Our target is a GST N-terminal domain-containing protein from Gammaproteobacteria.

Target sequence: MKLYFSKGACSLGVRILINELGLDVEYESVNLRSKTTEKGDNFLDINPKGAVPVLEITPEKRLTENVVILQYLADTHNAASLLPAVVKSLKEEQ

Starting nanobody, numbered sequentially along the chain: QVQLQESGGGLVQTGGSLRLSCKASGRPVEILIAAWSRQAPGKQREFVASIFSRIGITYYSGSVKGRFTVSRDNAKETVYLQMNDLKPEDSAVYYCAALVRFLDTPTGETDTYWGRGTQVTVSS

The two are predicted to dock like this:
């Protein structure tokens, strides 16, 4: 899996959950002003809304929005029953 | 099977302190994420505090921030909730829930468990 993120943007909750679950995720940073990735790709080809985070499960399956990505990770790791506490925690502290 | 057991509840005076414990037992596990919630009679269950054990980050509801501290032991089998400056409004059944990783499987599978709750009563 790959996560598109921007330094200082609201992707911290997704990165925290990835680290806690010990998932092997490749990170690619995005410059939100230029809409380019660290590899030089046009980020608007990846997400036309130009927003991070984006979780690429496969090149053909990409999830956008913090809450959608958190829900996916929680569902796939039997953590869904904790998700209300996790989401609330991240909103209240970030 | 894994069981979460809360302990440390009881009756305490306003301004007092209690420490709750939540221990995972039954199989070798590592607690990854734990959350404390509480439910008073006639109210919905509400979030209290959480800990992301691997990175050591903690979160608190606004009603308990500055008074409560969540922590875990070095063995990652027990999570604590230190409750200071207790108020009658803190009276509730306190529940622990945890996402654990099994240490006795080659894949390190995860699952979620809930405790039975422990009563905290704060008298005026």
């Amino acid at each position: 899996m790959k996560l598109y993120f921007s330094k200082g943007a609201c992707s911290l909750g997704v990165r925290i959950l990835i680290n806690e679950l010990g998932l092997d995720v490749e990170y690619e940073s995005v410059n939100l002003r230029s809409k380019t990735t660290e590899k030089g790709d046009n980020f608007l080809d990846i997400n036309p809304k130009g927003a991070v985070p984006v979780l690429e499960i496969t090149p053909e399956k990409r999830l956008t929005e913090n809450v959608v990505i958190l829900q996916y990770l929680a569902d796939t790791h039997n953590a869904a029953s904790l998700l209300p506490a996790v989401v609330k925690s991240l909103k209240e502290e970030q | 099977q894994v069981q979460l057991q809360e302990s440390g509840g009881g009756l305490v005076q306003t301004g007092g302190s209690l420490r709750l414990s939540c221990k995972a037992s039954g199989r070798p596990v590592e607690i990854l994420i734990a959350a404390w919630s509480r439910q008073a009679p006639g109210k919905q269950r509400e979030f209290v505090a959480s800990i992301f054990s691997r990175i050591g980050i903690t979160y608190y509801s606004g009603s308990v921030k500055g008074r409560f501290t969540v922590s875990r032991d070095n063995a990652k089998e027990t999570v604590y909730l230190q409750m200071n400056d207790l108020k009658p409004e803190d009276s509730a059944v306190y529940y622990c829930a945890a996402l654990v990783r099994f240490l006795d499987t080659p894949t390190g599978e995860t699952d979620t468990y809930w405790g039975r709750g422990t009563q905290v009563t704060v008298s005026s």

The structures and outcomes that follow are computed predictions, not experimental measurements.

We begin with two binder substitutions, Ser50Glu and Leu99Pro, and predicted target engagement falls sharply. In the starting design, our first parent, Ser50 in CDR2 hydrogen-bonds to target Ser89, and Leu99 in CDR3 rests against target Ala79. The variant has no reliable binding pose. Glutamate adds bulk and charge while proline constrains the backbone, so either could be responsible. We keep the parent.

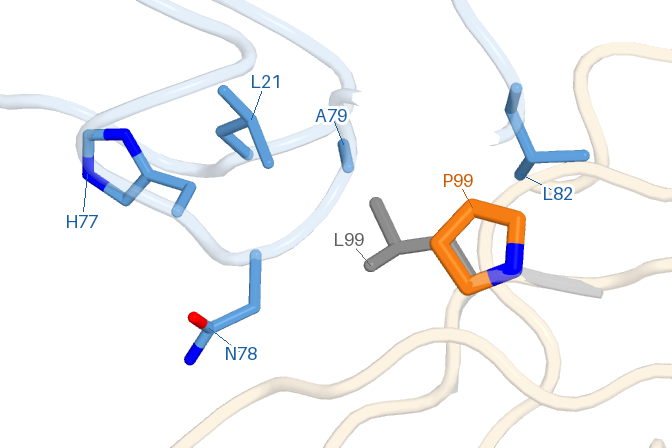
Leu99Pro, laid onto the parent's pose near target Ala79 and Leu82, with the old side chain gray, the new one orange and target residues blue. The close-ups each come from a single predicted structure, whose polar contacts are dashed; the discussion ignores those that don't recur across predictions.

Next is Tyr59Phe in CDR2: a better binder, by prediction. The tyrosine lies against target Ser89, Leu90 and Glu93, and phenylalanine keeps those contacts. They don't explain the gain, though shedding a hydroxyl may make the ring easier to bury. This becomes the parent.

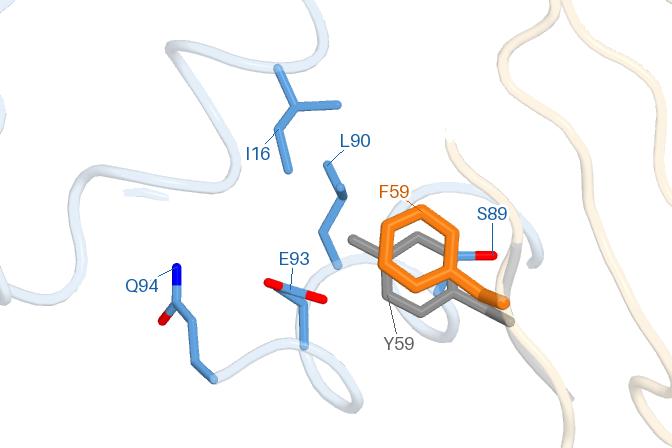
Tyr59Phe beside target Ser89, Leu90 and Glu93.

For Phe52Arg with Ile55Tyr, both in CDR2, the computed verdict is a badly impaired binder. Phe52 nestles among target Ile16, Glu20, Val86 and Leu90. Ile55 touches target Ile16 and Asn19, and its backbone hydrogen-bonds to Glu20. The variant cannot be placed with confidence. A charge in that largely hydrophobic patch could be costly, as could a bulky ring at 55. Neither is kept.

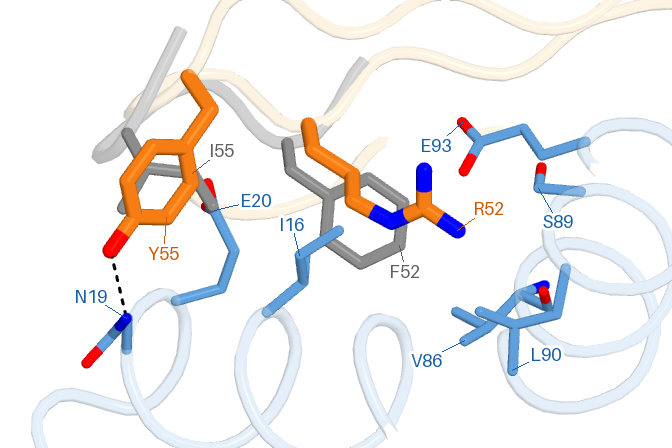
Phe52Arg and Ile55Tyr among target Ile16, Asn19, Glu20, Val86 and Leu90.

With Thr112Pro in CDR3, predicted engagement is reduced relative to the parent. The threonine hydrogen-bonds to the main chain of target Asn78, a loop residue, through both its backbone and its side chain. Proline has neither a backbone NH nor a hydroxyl, which may be why no convincing pose emerges. Threonine stays.

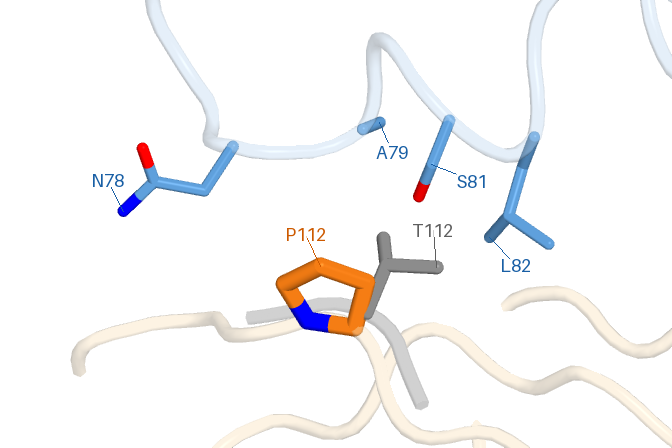
Thr112Pro near target Asn78, Ala79, Ser81 and Leu82.

Now Arg54Asn with Ile55Gln: a much worse binder in the prediction. Both CDR2 residues offer backbone hydrogen bonds to target Glu20. Arg54 also leans on that glutamate, and Ile55 on target Ile16 and Asn19. The variant's pose is uncertain. Shortening one side chain and making the other polar may loosen this packing, but we cannot separate the effects, and the parent stands.

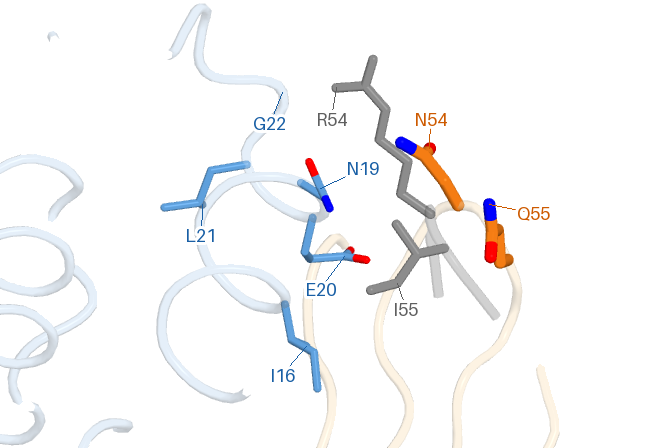
Arg54Asn and Ile55Gln, laid onto the parent's pose near target Ile16, Asn19 and Glu20.

The Ile33Val variant, in CDR1, is judged an impaired binder by prediction. Isoleucine contacts target Glu20 and Leu82, and so does valine. The partners are unchanged, so we can only infer that having one carbon fewer leaves a looser fit between them. We retain isoleucine.

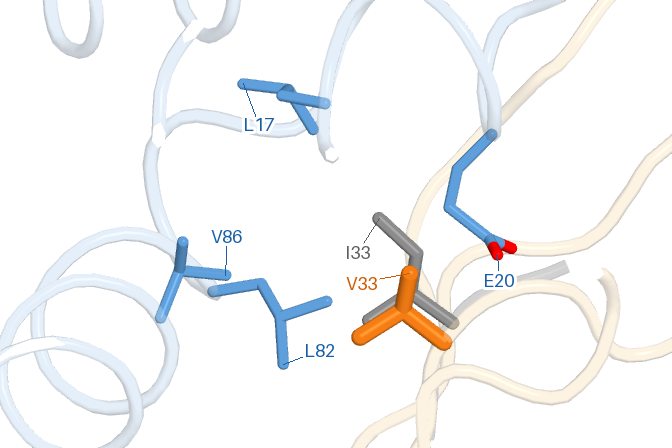
Ile33Val with target Leu17, Glu20, Leu82 and Val86.

The next trial combines Ile57Leu and Asp111Asn, and modelled engagement improves. In CDR2, Ile57 only grazes target Ile16, whereas leucine settles against it. In CDR3, Asp111 hardly reaches target Asn78, whereas asparagine makes proper contact. Leucine's different branching and asparagine's neutral amide could each allow a closer approach. We cannot divide the credit, and both enter the parent.

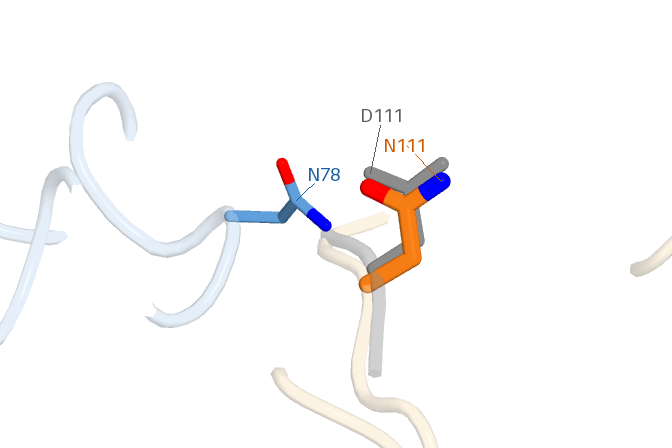
Asp111Asn next to target Asn78.

Then comes Leu57Asp: a far worse predicted binder. The leucine gives target Ile16 a hydrophobic partner, and with aspartate there is no dependable pose. A short, charged side chain would probably give up favorable contact with water and get little back from an isoleucine. Leucine remains.

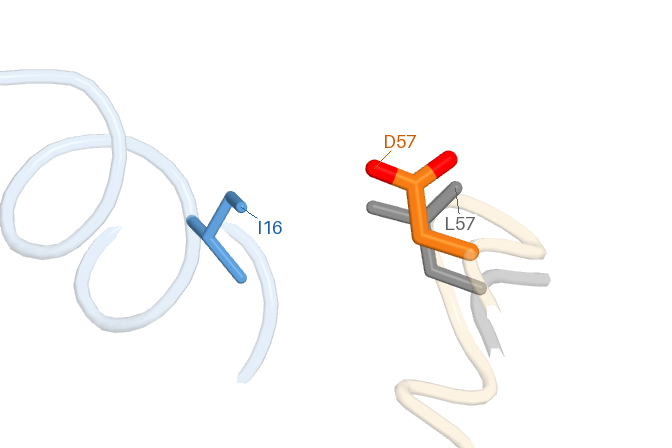
Leu57Asp facing target Ile16.

For Phe52Ile with Phe59Leu, the computed verdict is severe impairment. In the parent, Phe52 meets target Ile16, Glu20, Val86 and Ser89, while Phe59 covers target Ser89 and Glu93. The variant finds no trustworthy pose. Both replacements are hydrophobic, which suggests that size or flatness matters at one or both sites. We keep both rings.

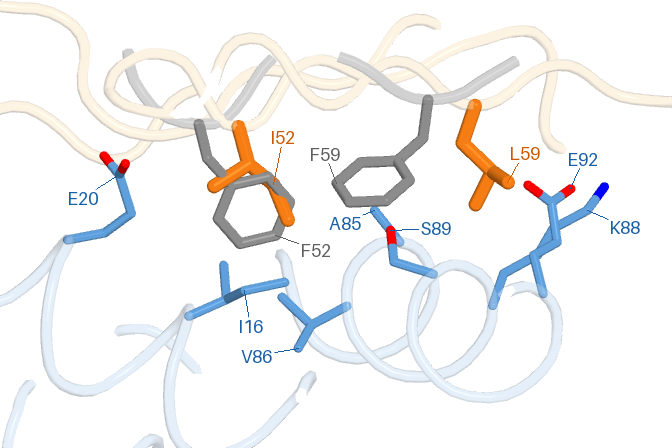
Phe52Ile and Phe59Leu near target Ile16, Glu20, Val86 and Ser89.

With Ile55Val, predicted engagement is improved relative to the parent. Isoleucine touches target Ile16 and Asn19. Valine touches Asn19 and Glu20 instead, and keeps the backbone hydrogen bond to Glu20. The smaller branched side chain may let this turn of CDR2 sit more snugly around the glutamate. We carry it forward.

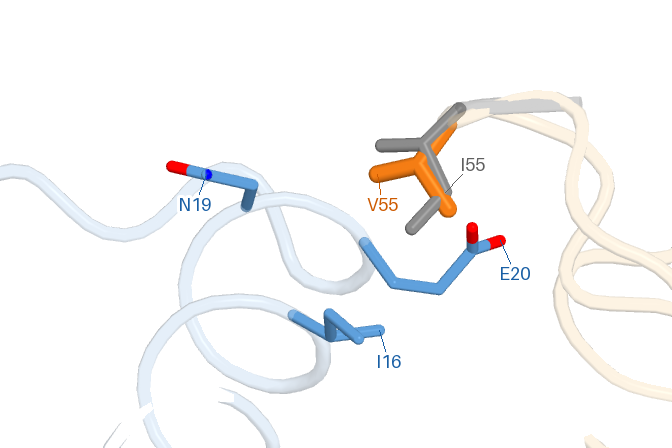
Ile55Val with target Ile16, Asn19 and Glu20.

Now Arg54Leu: a much worse binder, as modelled. Arginine lies along target Glu20 while its backbone hydrogen-bonds to it, and with leucine the pose is no longer reliable. A backbone bond is available to leucine in principle, so the trouble may be its branched, wholly nonpolar side chain beside a carboxylate. The parent is unchanged.

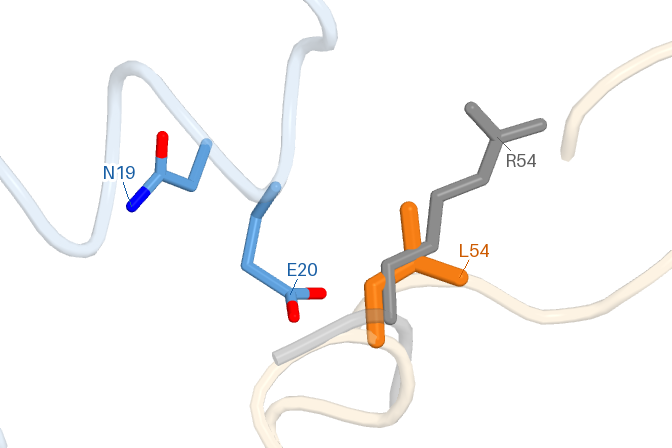
Arg54Leu beside target Asn19 and Glu20.

The variant carrying Ile33Tyr and Ser50Asn is predicted to be greatly impaired. Ile33 fits against target Glu20 and Leu82, and Ser50 makes its hydrogen bond to target Ser89. No confident placement is found for the variant. Both new side chains are larger, so crowding at either site is plausible. Neither is adopted.

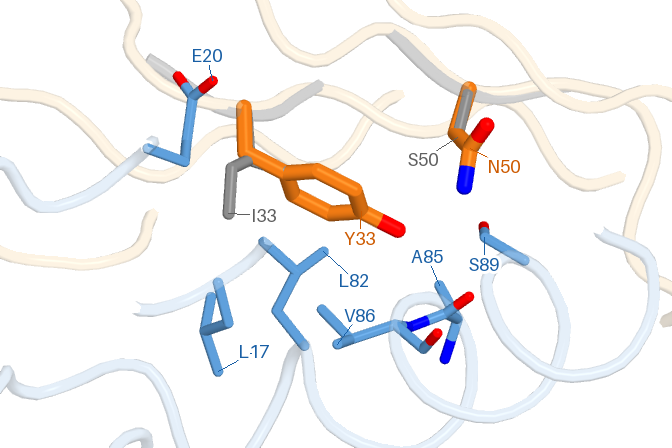
Ile33Tyr and Ser50Asn, laid onto the parent's pose near target Glu20, Leu82 and Ser89.

With Thr112Lys, computed engagement drops far below the parent's. Again we replace the threonine that grips the backbone of target Asn78, and again the pose is uncertain. Unlike proline, lysine keeps a backbone NH, but both lack the short hydroxyl-bearing side chain, which suggests that it matters in its own right. We stay with threonine.

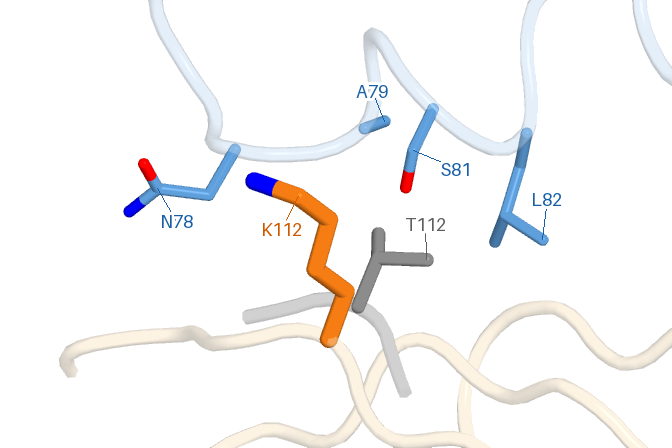
Thr112Lys near target Asn78, Ala79, Ser81 and Leu82.

Here is Phe59Leu alone: a far worse binder by prediction. Leucine still reaches target Ser89 and Glu93, but the binder's Phe52 loses its contact with Ser89. The ring at 59 may therefore help position its aromatic neighbor as well as cover the target helix. This substitution could account for the earlier double variant's result, leaving the effect of Phe52Ile unknown. Phenylalanine is retained.

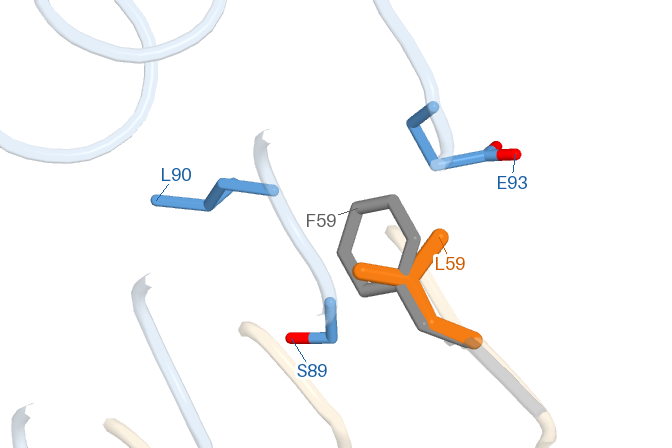
Phe59Leu against target Ser89, Leu90 and Glu93.

For Glu30Arg with Arg54Gln, the predicted verdict is an improved binder. Position 30, in CDR1, has no consistent target contact before or after. Gln54 preserves both the packing and the backbone hydrogen bond that arginine made with target Glu20, so the contacts don't explain the gain or tell us which substitution supplies it. We do see that 54 need not be positive. Glutamine shares arginine's unbranched stem and polar tip, whereas leucine is nonpolar and asparagine shorter. Both substitutions join the parent.

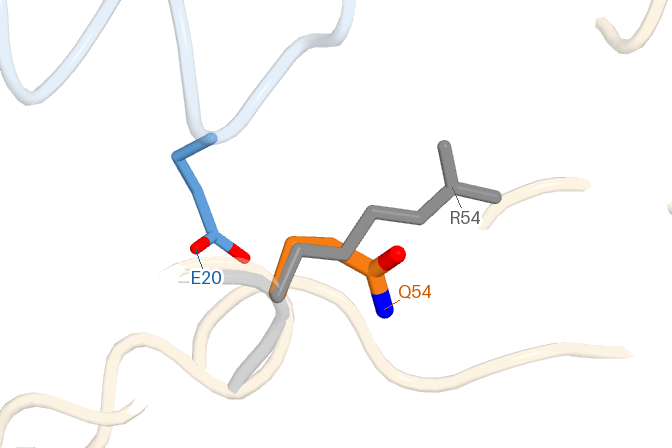
Arg54Gln beside target Glu20.

With Ser50Gly, predicted engagement is greatly reduced. Glycine removes the hydroxyl that hydrogen-bonds to target Ser89, and no reliable pose remains. It also makes the backbone more flexible, which could contribute. Alongside the glutamate and asparagine variants, each of which carried another substitution, this suggests a site suited to a small hydrogen-bonding side chain. Serine stays.

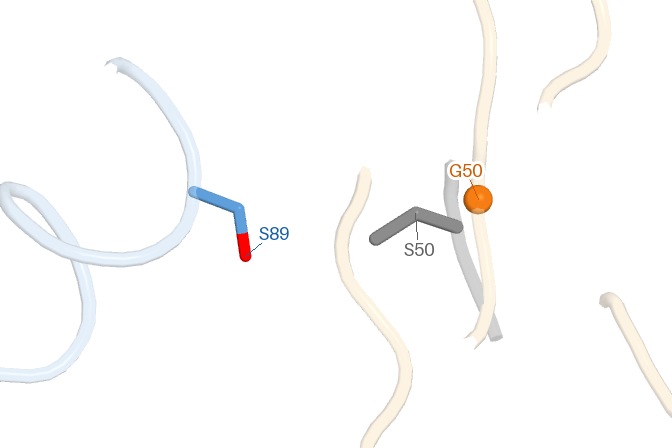
Ser50Gly opposite target Ser89.

The best design overall carries Glu30Arg, Arg54Gln, Ile55Val, Ile57Leu, Tyr59Phe and Asp111Asn. It is predicted to bind far better than the starting nanobody, with a confidently modelled interface.

Final sequence: QVQLQESGGGLVQTGGSLRLSCKASGRPVRILIAAWSRQAPGKQREFVASIFSQVGLTFYSGSVKGRFTVSRDNAKETVYLQMNDLKPEDSAVYYCAALVRFLDTPTGETNTYWGRGTQVTVSS

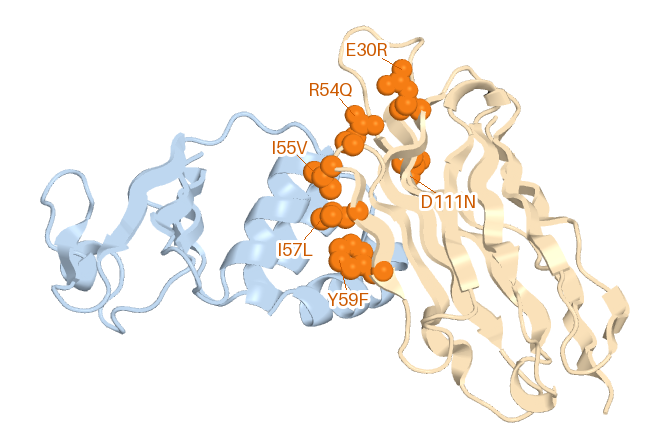
The whole final complex, with the target pale blue, the binder pale orange and side chains that differ from the start as orange spheres.

So what does this target want from a binder? Around its Glu20, the predictions favor a CDR2 turn that offers backbone hydrogen bonds from positions 53 to 55, with a long polar side chain at 54 and a compact valine at 55. Target Ile16 suits a hydrophobic partner such as leucine at 57, and target Glu20 and Leu82 suit isoleucine over valine at 33.

Along the helix bearing target Ser89, the predictions favor serine at 50 and phenylalanine at 59. The binder's Phe52 bridges this helix and the one bearing Glu20, though it was never varied alone. The unchanged framework residues Phe47 and Trp114 add contacts, the first with target Ala85, Lys88 and Ser89, the second with Ser81.

At the stretch from target His77 to Ala79, the favored CDR3 hydrogen-bonds through Thr110 and Thr112, with Asn111 against target Asn78 and Leu99 against Ala79. Across the interface, the predictions reward modest adjustments that preserve these hydrogen bonds and aromatic rings. They argue against aspartate at 57, leucine at 54 or 59, glycine at 50, and proline or lysine at 112.